# Reading a nanobody's interface with a polyketide cyclase/dehydrase

The nanobody studied here covers a largely nonpolar helix on a polyketide cyclase/dehydrase from Micromonosporaceae, along with neighboring strands, loops and the target's N-terminal segment. Arginines border this patch.

Target sequence: MLDRLSVRRTVVVYGPRAADHVWDSYVRPQRWPEWSPQIRSVDYPAETLRPHTGGVVHGPVGLRAGFRITGVDPAGPVRSWTWSVSMLGVRLVLRHTVEPVAGGTRTGLTVDGPAPLVIGYLPVARSALRRLVSRDR

Starting nanobody: QVQLQESGGGLVQPGGSLRLSCAASGSTFRIFSMGWYRQVPGKERELVATISDDGDTVFADSARGRFTISRGNAKNTVYLQMNNLKPEDTAVYYCWSISISRGFTLTWGQGTQVTVSS

Structure prediction before any mutation:
């Protein structure tokens, strides 16, 4: 039912934090709770993200979501990584970008999946991304 | 536990308008998204429209351009304004929500009948 109509949405956020620091916060899952308030902890077998690996995100009130890392591109002018997240048989595909700009970083997130989940998630994601690109986080 | 209460259905002539309302109530919860499905007897339910907490919307092709969806800020209420109604819009319309409390919960209303007939 939830997976009958899929949509793709992109949110872009700008902030003063340096791009290398933003990238470091993305690719170290143990740091995700520092900027993403919906994440309490992460089970992941490596210090940094590696393609074709998986883990579990633990959220509030026992919420669990399994995930797999499908790509990590740390090179070039715009760095990116991709993952898929599964929860109760519903799958979201997410792509993050990090681009250095004058005065800080532009980070983007594209989410693809069932419409009610994608559009419901965007405000949560936008809030987390604003924290991620903020100074001294 | 979230409860949903629909209202606003009825009989209308082709070309007419109706406004459906759905109010969410219950214990402590946060609405993730809300919207409307409809069901013609003998067919599967289909998404009509959905709206997020911050006002983003998605419409099925059959509804685009004729229907609008909005929410009331203070009451966790969603409205479906249906204009230029056609006999093909005859269905039971169900409010639904996804909320966060002890996890993600999908809730359905009891449904309200919309009949478009001359």
């Amino acid at each position: 039912m939830l997976d009958r109509l899929s949509v793709r949405r992109t949110v872009v956020v700008y902030g003063p934090r340096a791009a290398d620091h933003v990238w470091d916060s993305y690719v170290r899952p143990q740091r995700w709770p520092e900027w993403s308030p919906q994440i309490r902890s992460v089970d992941y077998p490596a210090e940094t993200l590696r393609p074709h690996t998986g883990g579990v995100v633990h959220g509030p009130v026992g919420l669990r979501a399994g995930f797999r890392i499908t790509g990590v591109d740390p090179a070039g002018p715009v760095r990116s990584w991709t993952w898929s997240v599964s929860m109760l048989g519903v799958r979201l595909v997410l792509r993050h970008t990090v681009e250095p700009v004058a005065g800080g970083t532009r980070t983007g997130l594209t989410v693809d999946g069932p419409a009610p989940l994608v559009i419901g998630y965007l405000p949560v994601a936008r809030s987390a991304l604003r924290r991620l690109v903020s100074r001294d986080r | 536990q979230v409860q949903l209460q629909e209202s606003g259905g009825g009989l209308v002539q082709p070309g007419g308008s109706l406004r459906l309302s759905c109010a969410a109530s219950g214990s402590t919860f946060r609405i993730f998204s809300m919207g409307w499905y409809r069901q013609v007897p003998g067919k599967e339910r289909e998404l009509v429209a959905t709206i997020s907490d911050d006002g983003d919307t998605v419409f099925a092709d059959s509804a685009r351009g004729r229907f609008t969806i909005s929410r009331g800020n203070a009451k966790n209420t969603v409205y479906l304004q249906m204009n230029n109604l056609k006999p093909e819009d005859t269905a039971v319309y169900y409010c639904w929500s996804i909320s966060i409390s002890r996890g993600f919960t999908l809730t359905w209303g009891q449904g309200t009948q919309v009949t478009v007939s001359s």

Every structure and binding effect described here is computed rather than measured. Numbering runs sequentially along each chain, with no antibody scheme, and residues belong to the nanobody unless marked as the target's. Each mutant is made from and compared with the best design so far, called the parent.

## 1. F32S and V58M

F32 in CDR1 lies against target L117, G120 and Y121, while V58 in CDR2 touches target L5, V7, A115 and I119. How do serine and methionine fare here?

Result: The pair is predicted to weaken binding greatly, so the parent stays. No reliable bound structure emerges. Losing the aromatic ring may be costly, but the two changes cannot be separated.

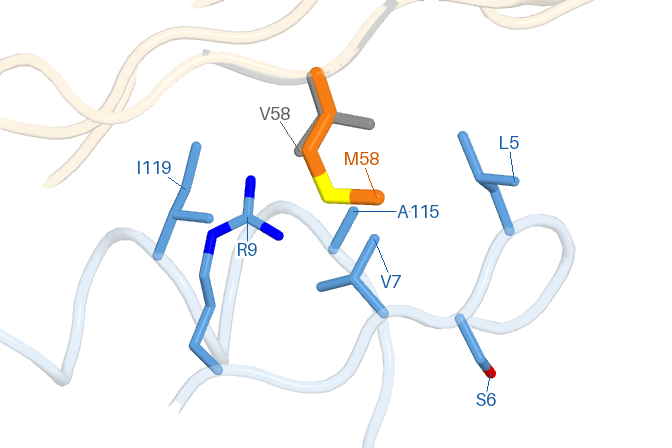
V58M is overlaid on the parent's pose, with the old side chain gray, the new one orange and target residues, including V7 and I119, blue. Throughout, dashed lines are the polar contacts of just the one model drawn; the text counts only contacts that most of the models share.

## 2. D56G

D56 in CDR2 forms a salt bridge with target R9 and touches target I119. What happens with glycine?

Result: Predicted affinity is far lower, and the change is dropped. The mutant cannot be placed confidently on the target. Glycine removes the side chain and may also loosen the loop.

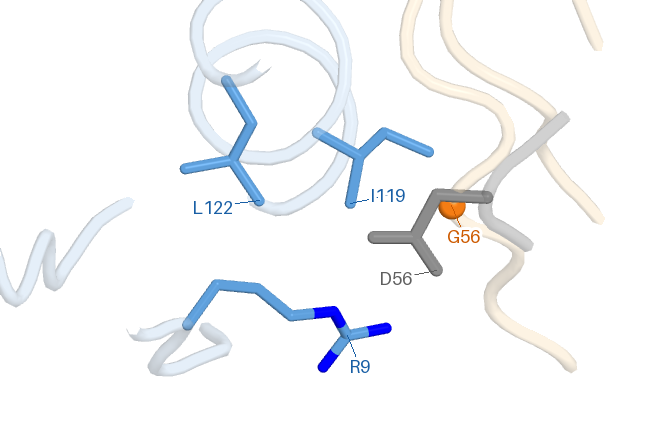
D56G is overlaid on the parent's pose near target R9, I119 and L122.

## 3. D54N and V58A

D54 in CDR2 rests on target P123 and pairs with target R126, while V58 meets the nonpolar patch around target I119. What do asparagine and alanine do?

Result: This mutant is expected to be a much weaker binder and is set aside. Its placement is uncertain. Neutral asparagine cannot form a salt bridge, a plausible cause, although alanine could contribute.

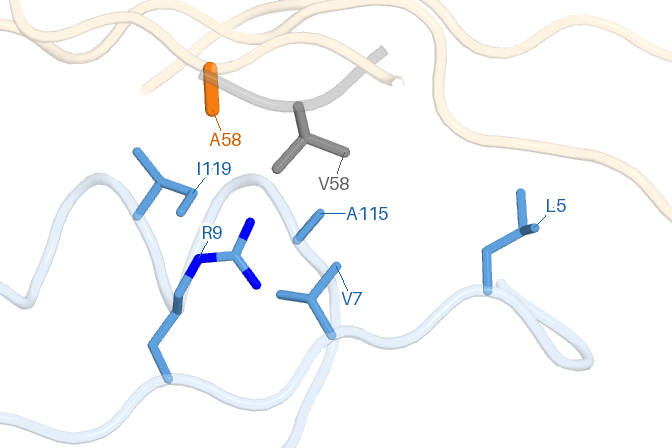
V58A appears with target L5, V7, A115 and I119.

## 4. W96L and R102I

In CDR3, W96 contacts target P116 and R102 contacts target V61. How do two branched nonpolar replacements compare?

Result: Binding is predicted to weaken sharply, and the parent stands. There is no dependable complex to inspect. Leucine may cover proline less well than a broad ring does, but either change could be responsible.

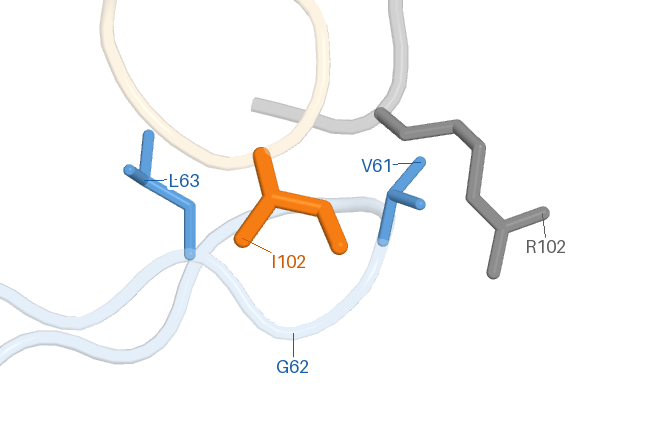
R102I is overlaid on the parent's pose beside target V61, G62 and L63.

## 5. S52G

S52 in CDR2 sits against target I119. What follows from removing its side chain?

Result: Predicted affinity is about the same, so the parent is kept. G52 only grazes target I119, while T50 gains contact with target A115, perhaps compensating.

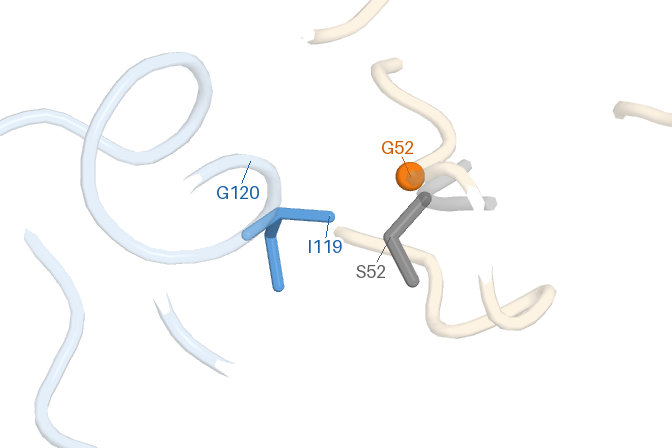
S52G is shown beside target I119 and G120.

## 6. D53T and S101A

D53 in CDR2 has no persistent target contact, and S101 in CDR3 just brushes target V61. What is the effect of threonine and alanine?

Result: The changes are predicted to strengthen binding, and this mutant becomes the parent. T53 lightly touches target P123, and A101 still brushes target V61. F32 gains contact with target M87, S52 with target P123, and D56 with target L122, although D56 loses its bridge to target R9. The benefit may be indirect, through a resettling of the loops.

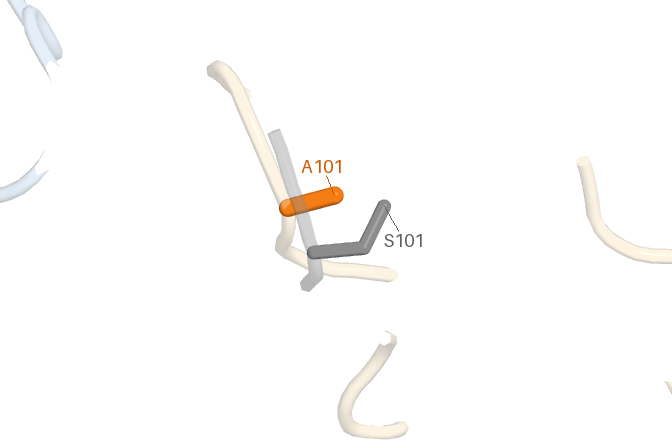
S101A is shown with no target residue close enough to draw.

## 7. R30K

R30 in CDR1 makes no lasting contact with the target. How does lysine, also positive, compare?

Result: The mutant is expected to be a weaker binder, so R30 stays. Y37 and L47 gain hydrogen bonds to target D3, but Y37 loses its bond to target M1 and E44 its salt bridge to target R4. The contacts do not explain how position 30 causes these framework shifts.

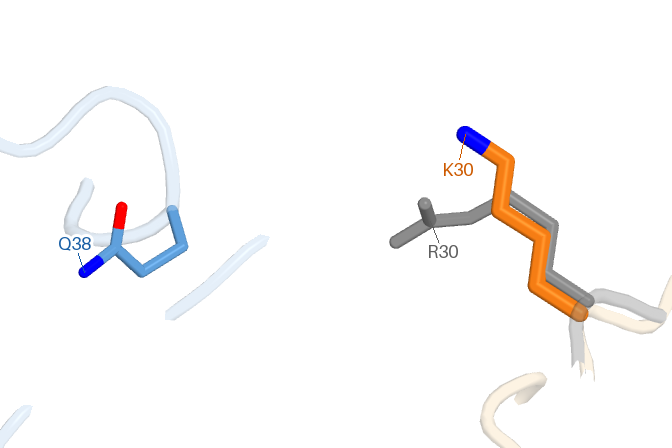
R30K appears with target Q38.

## 8. F32V and S52W

F32 now touches target M87, L117, G120 and Y121, and S52 meets target I119 and P123. What if the first shrinks and the second grows?

Result: Predicted affinity falls steeply, and neither change is kept. No trustworthy pose is found. Tryptophan may crowd the helix, valine may leave a gap, or both.

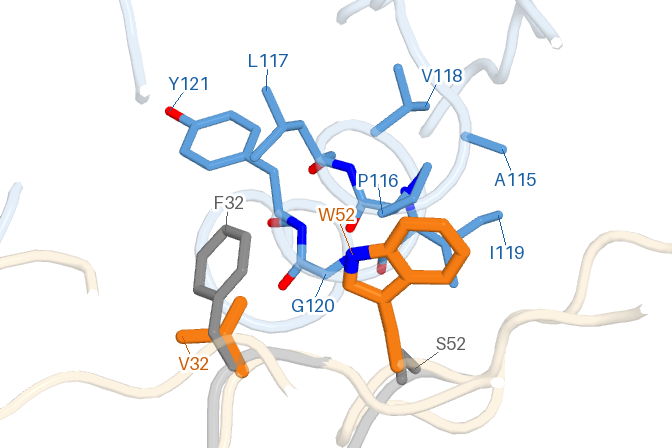
S52W and F32V are overlaid on the parent's pose along target A115 through Y121.

## 9. D54E

D54 contacts target P123 and bridges to target R126. What does a longer acidic side chain do?

Result: Predicted affinity is higher, making this the new parent. E54 keeps both contacts, and T57 regains a backbone hydrogen bond to target R9. The extra reach may let the loop sit more comfortably while preserving the charge pair.

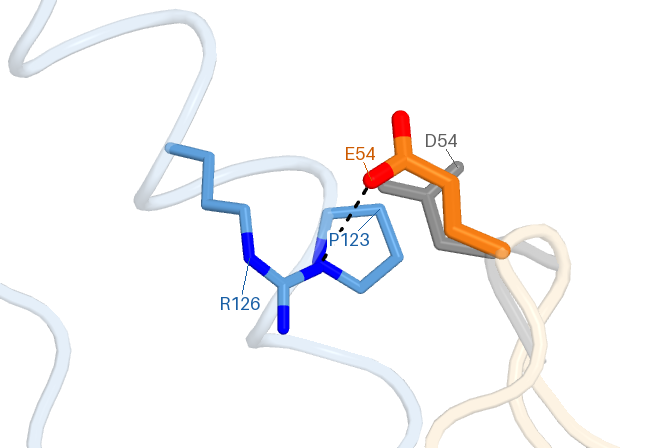
D54E is shown with target P123 and R126.

## 10. E54T and V58D

E54 engages target P123 and R126, while V58 touches target V7 and I119. What happens when the acid moves from position 54 to 58?

Result: A much weaker binder is expected, and the parent remains. The bound arrangement is unresolved. Losing the salt bridge and putting charge against nonpolar residues are both plausible costs.

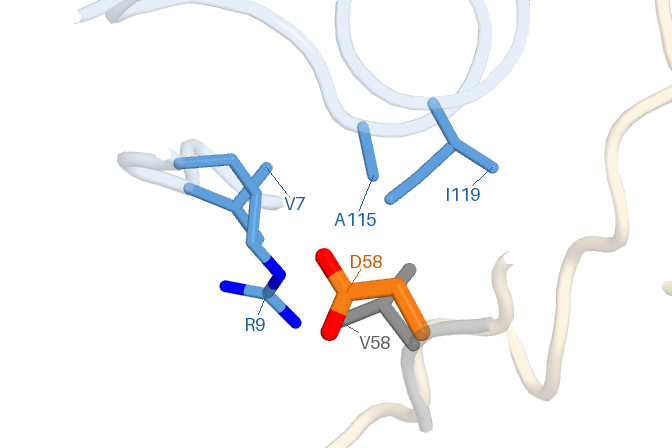
V58D is overlaid on the parent's pose near target V7, R9, A115 and I119.

## 11. F32K and L106Y

F32 covers target L117, G120 and Y121, and L106 in CDR3 scarcely reaches target L2. How do lysine and tyrosine fare?

Result: Together they are predicted to weaken binding greatly and are discarded. K32 retains only target G120, while Y106 rests on target L2. L47 and T50 gain helix contacts, but Y37 loses target M1 and S52 loses target P123. Reduced nonpolar coverage at position 32 is a likely cost.

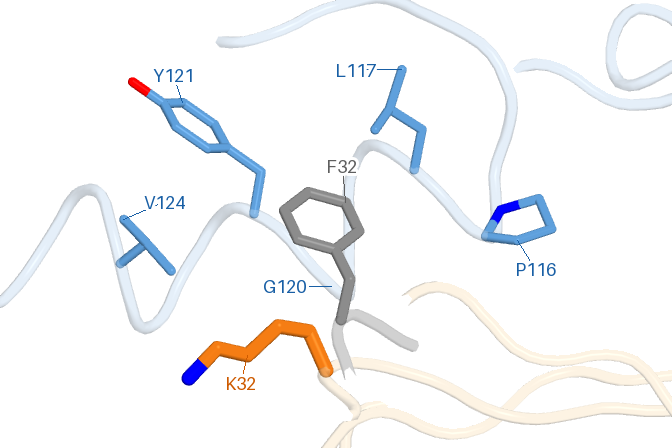
F32K appears with target L117, G120 and Y121.

## 12. V58A and L106F

V58 touches target V7 and I119, and L106 grazes target L2. What comes of a smaller residue at 58 and a ring at 106?

Result: This mutant is expected to be a stronger binder and becomes the parent. A58 keeps only target I119, and F106 settles against target L2. L47 gains target P116, while W108 loses target M1. The ring may supply the gain, though neither change is isolated. Alanine's acceptance here suggests that D54N hurts mutant 3, albeit in a different parent.

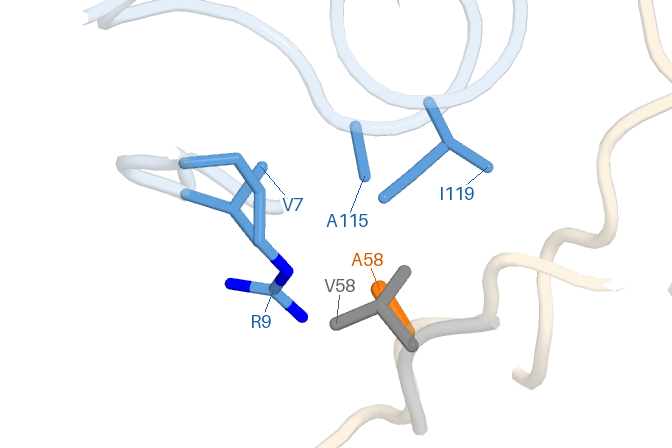
V58A is shown with target V7, R9, A115 and I119.

## 13. G103L

G103 in CDR3 skims target V61 and L63. What does leucine do there?

Result: Predicted affinity is essentially unchanged, and glycine stays. L103 only brushes target L63, so it apparently adds little useful packing.

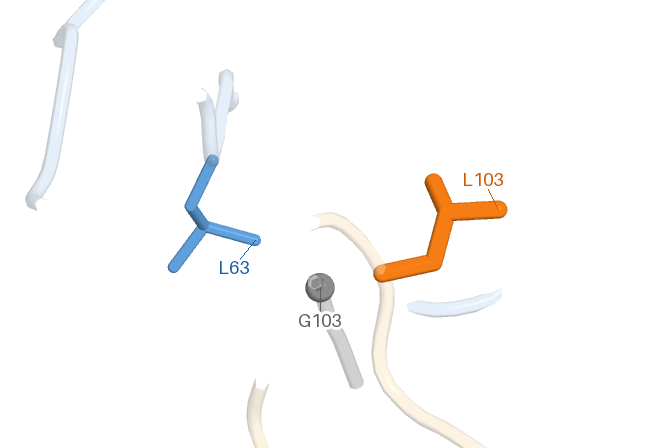
G103L appears beside target L63.

## 14. F32Y and S52A

F32 lies on target L117, G120 and Y121, and S52 on target I119 and P123. What if the first gains a hydroxyl and the second loses one?

Result: Binding is predicted to be far weaker, so the parent is retained. Both positions keep their packing, and Y32 adds hydrogen bonds to the backbone of target L117 and Y121. However, E54 loses its bridge to target R126, which may outweigh those additions.

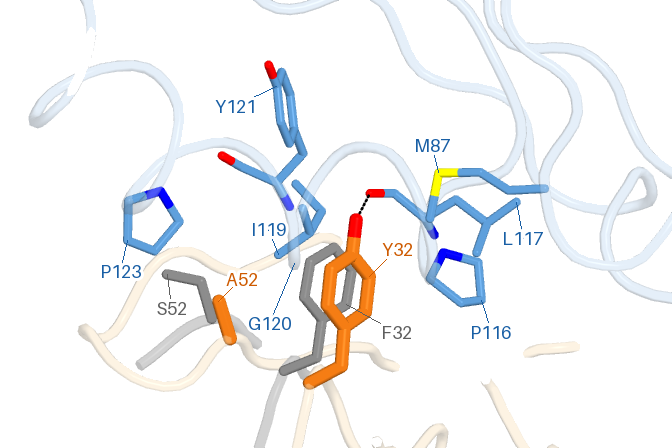
F32Y and S52A are shown with target L117, I119, G120, Y121 and P123.

## 15. S33R and F104L

S33 in CDR1 hydrogen-bonds to the backbone of target P116, and F104 in CDR3 nestles among target L63, M87 and L88. How do arginine and leucine compare?

Result: Predicted affinity is much lower, and both changes are dropped. No convincing complex emerges. Arginine may be too bulky, and leucine may fill the nonpolar patch less fully.

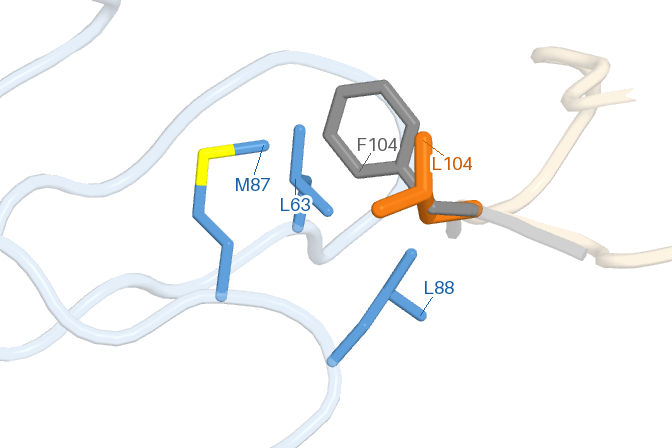
F104L is overlaid on the parent's pose near target L63, M87 and L88.

## 16. S52P

S52 touches target I119 and P123. What is the effect of proline?

Result: Proline is predicted to weaken binding severely, so serine stays. The mutant has no well-defined placement. Since glycine is tolerated in an earlier parent, backbone distortion seems a likelier cause than the missing hydroxyl.

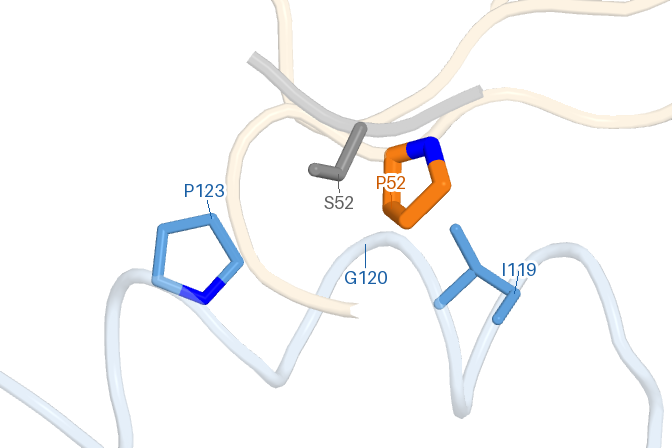
S52P is overlaid on the parent's pose beside target I119, G120 and P123.

## What this target wants from a binder

The best design is mutant 12, carrying D53T, D54E, V58A, S101A and L106F. Its predicted affinity is far higher than the starting nanobody's.

Final sequence: QVQLQESGGGLVQPGGSLRLSCAASGSTFRIFSMGWYRQVPGKERELVATISTEGDTAFADSARGRFTISRGNAKNTVYLQMNNLKPEDTAVYYCWSISIARGFTFTWGQGTQVTVSS

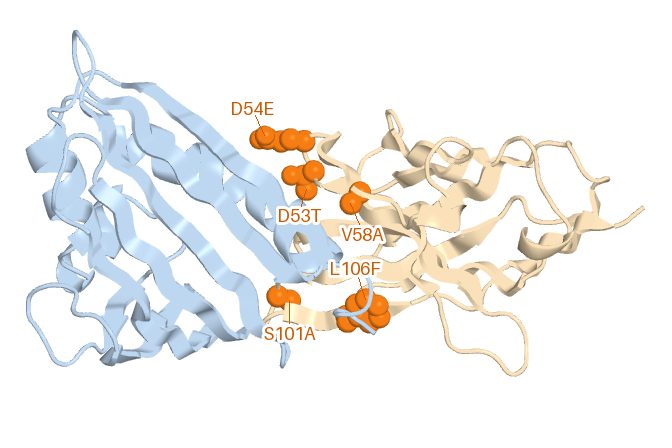
The final complex shows the target in pale blue and the nanobody in pale orange, with side chains that differ from the start as orange spheres.

The predictions favor aromatic rings on the nonpolar surface: F32 on target L117, G120 and Y121, W96 on target P116, F104 on target L63, M87 and L88, and F106 on target L2. Close to the helix they favor small side chains at 33, 52 and 58. At the rim they favor acids, with glutamate preferred to aspartate at 54. In the final model, E54 and D56 pair with target R126, E44 pairs with target R4, and the T57 backbone bonds to target R9.

Single changes argue against glycine at 56, proline at 52 and lysine at 30. With less certainty, because the changes come in pairs, the predictions also disfavor replacing F32, W96 or F104, neutralizing 54, placing an acid at 58, or adding bulk at 33 or 52.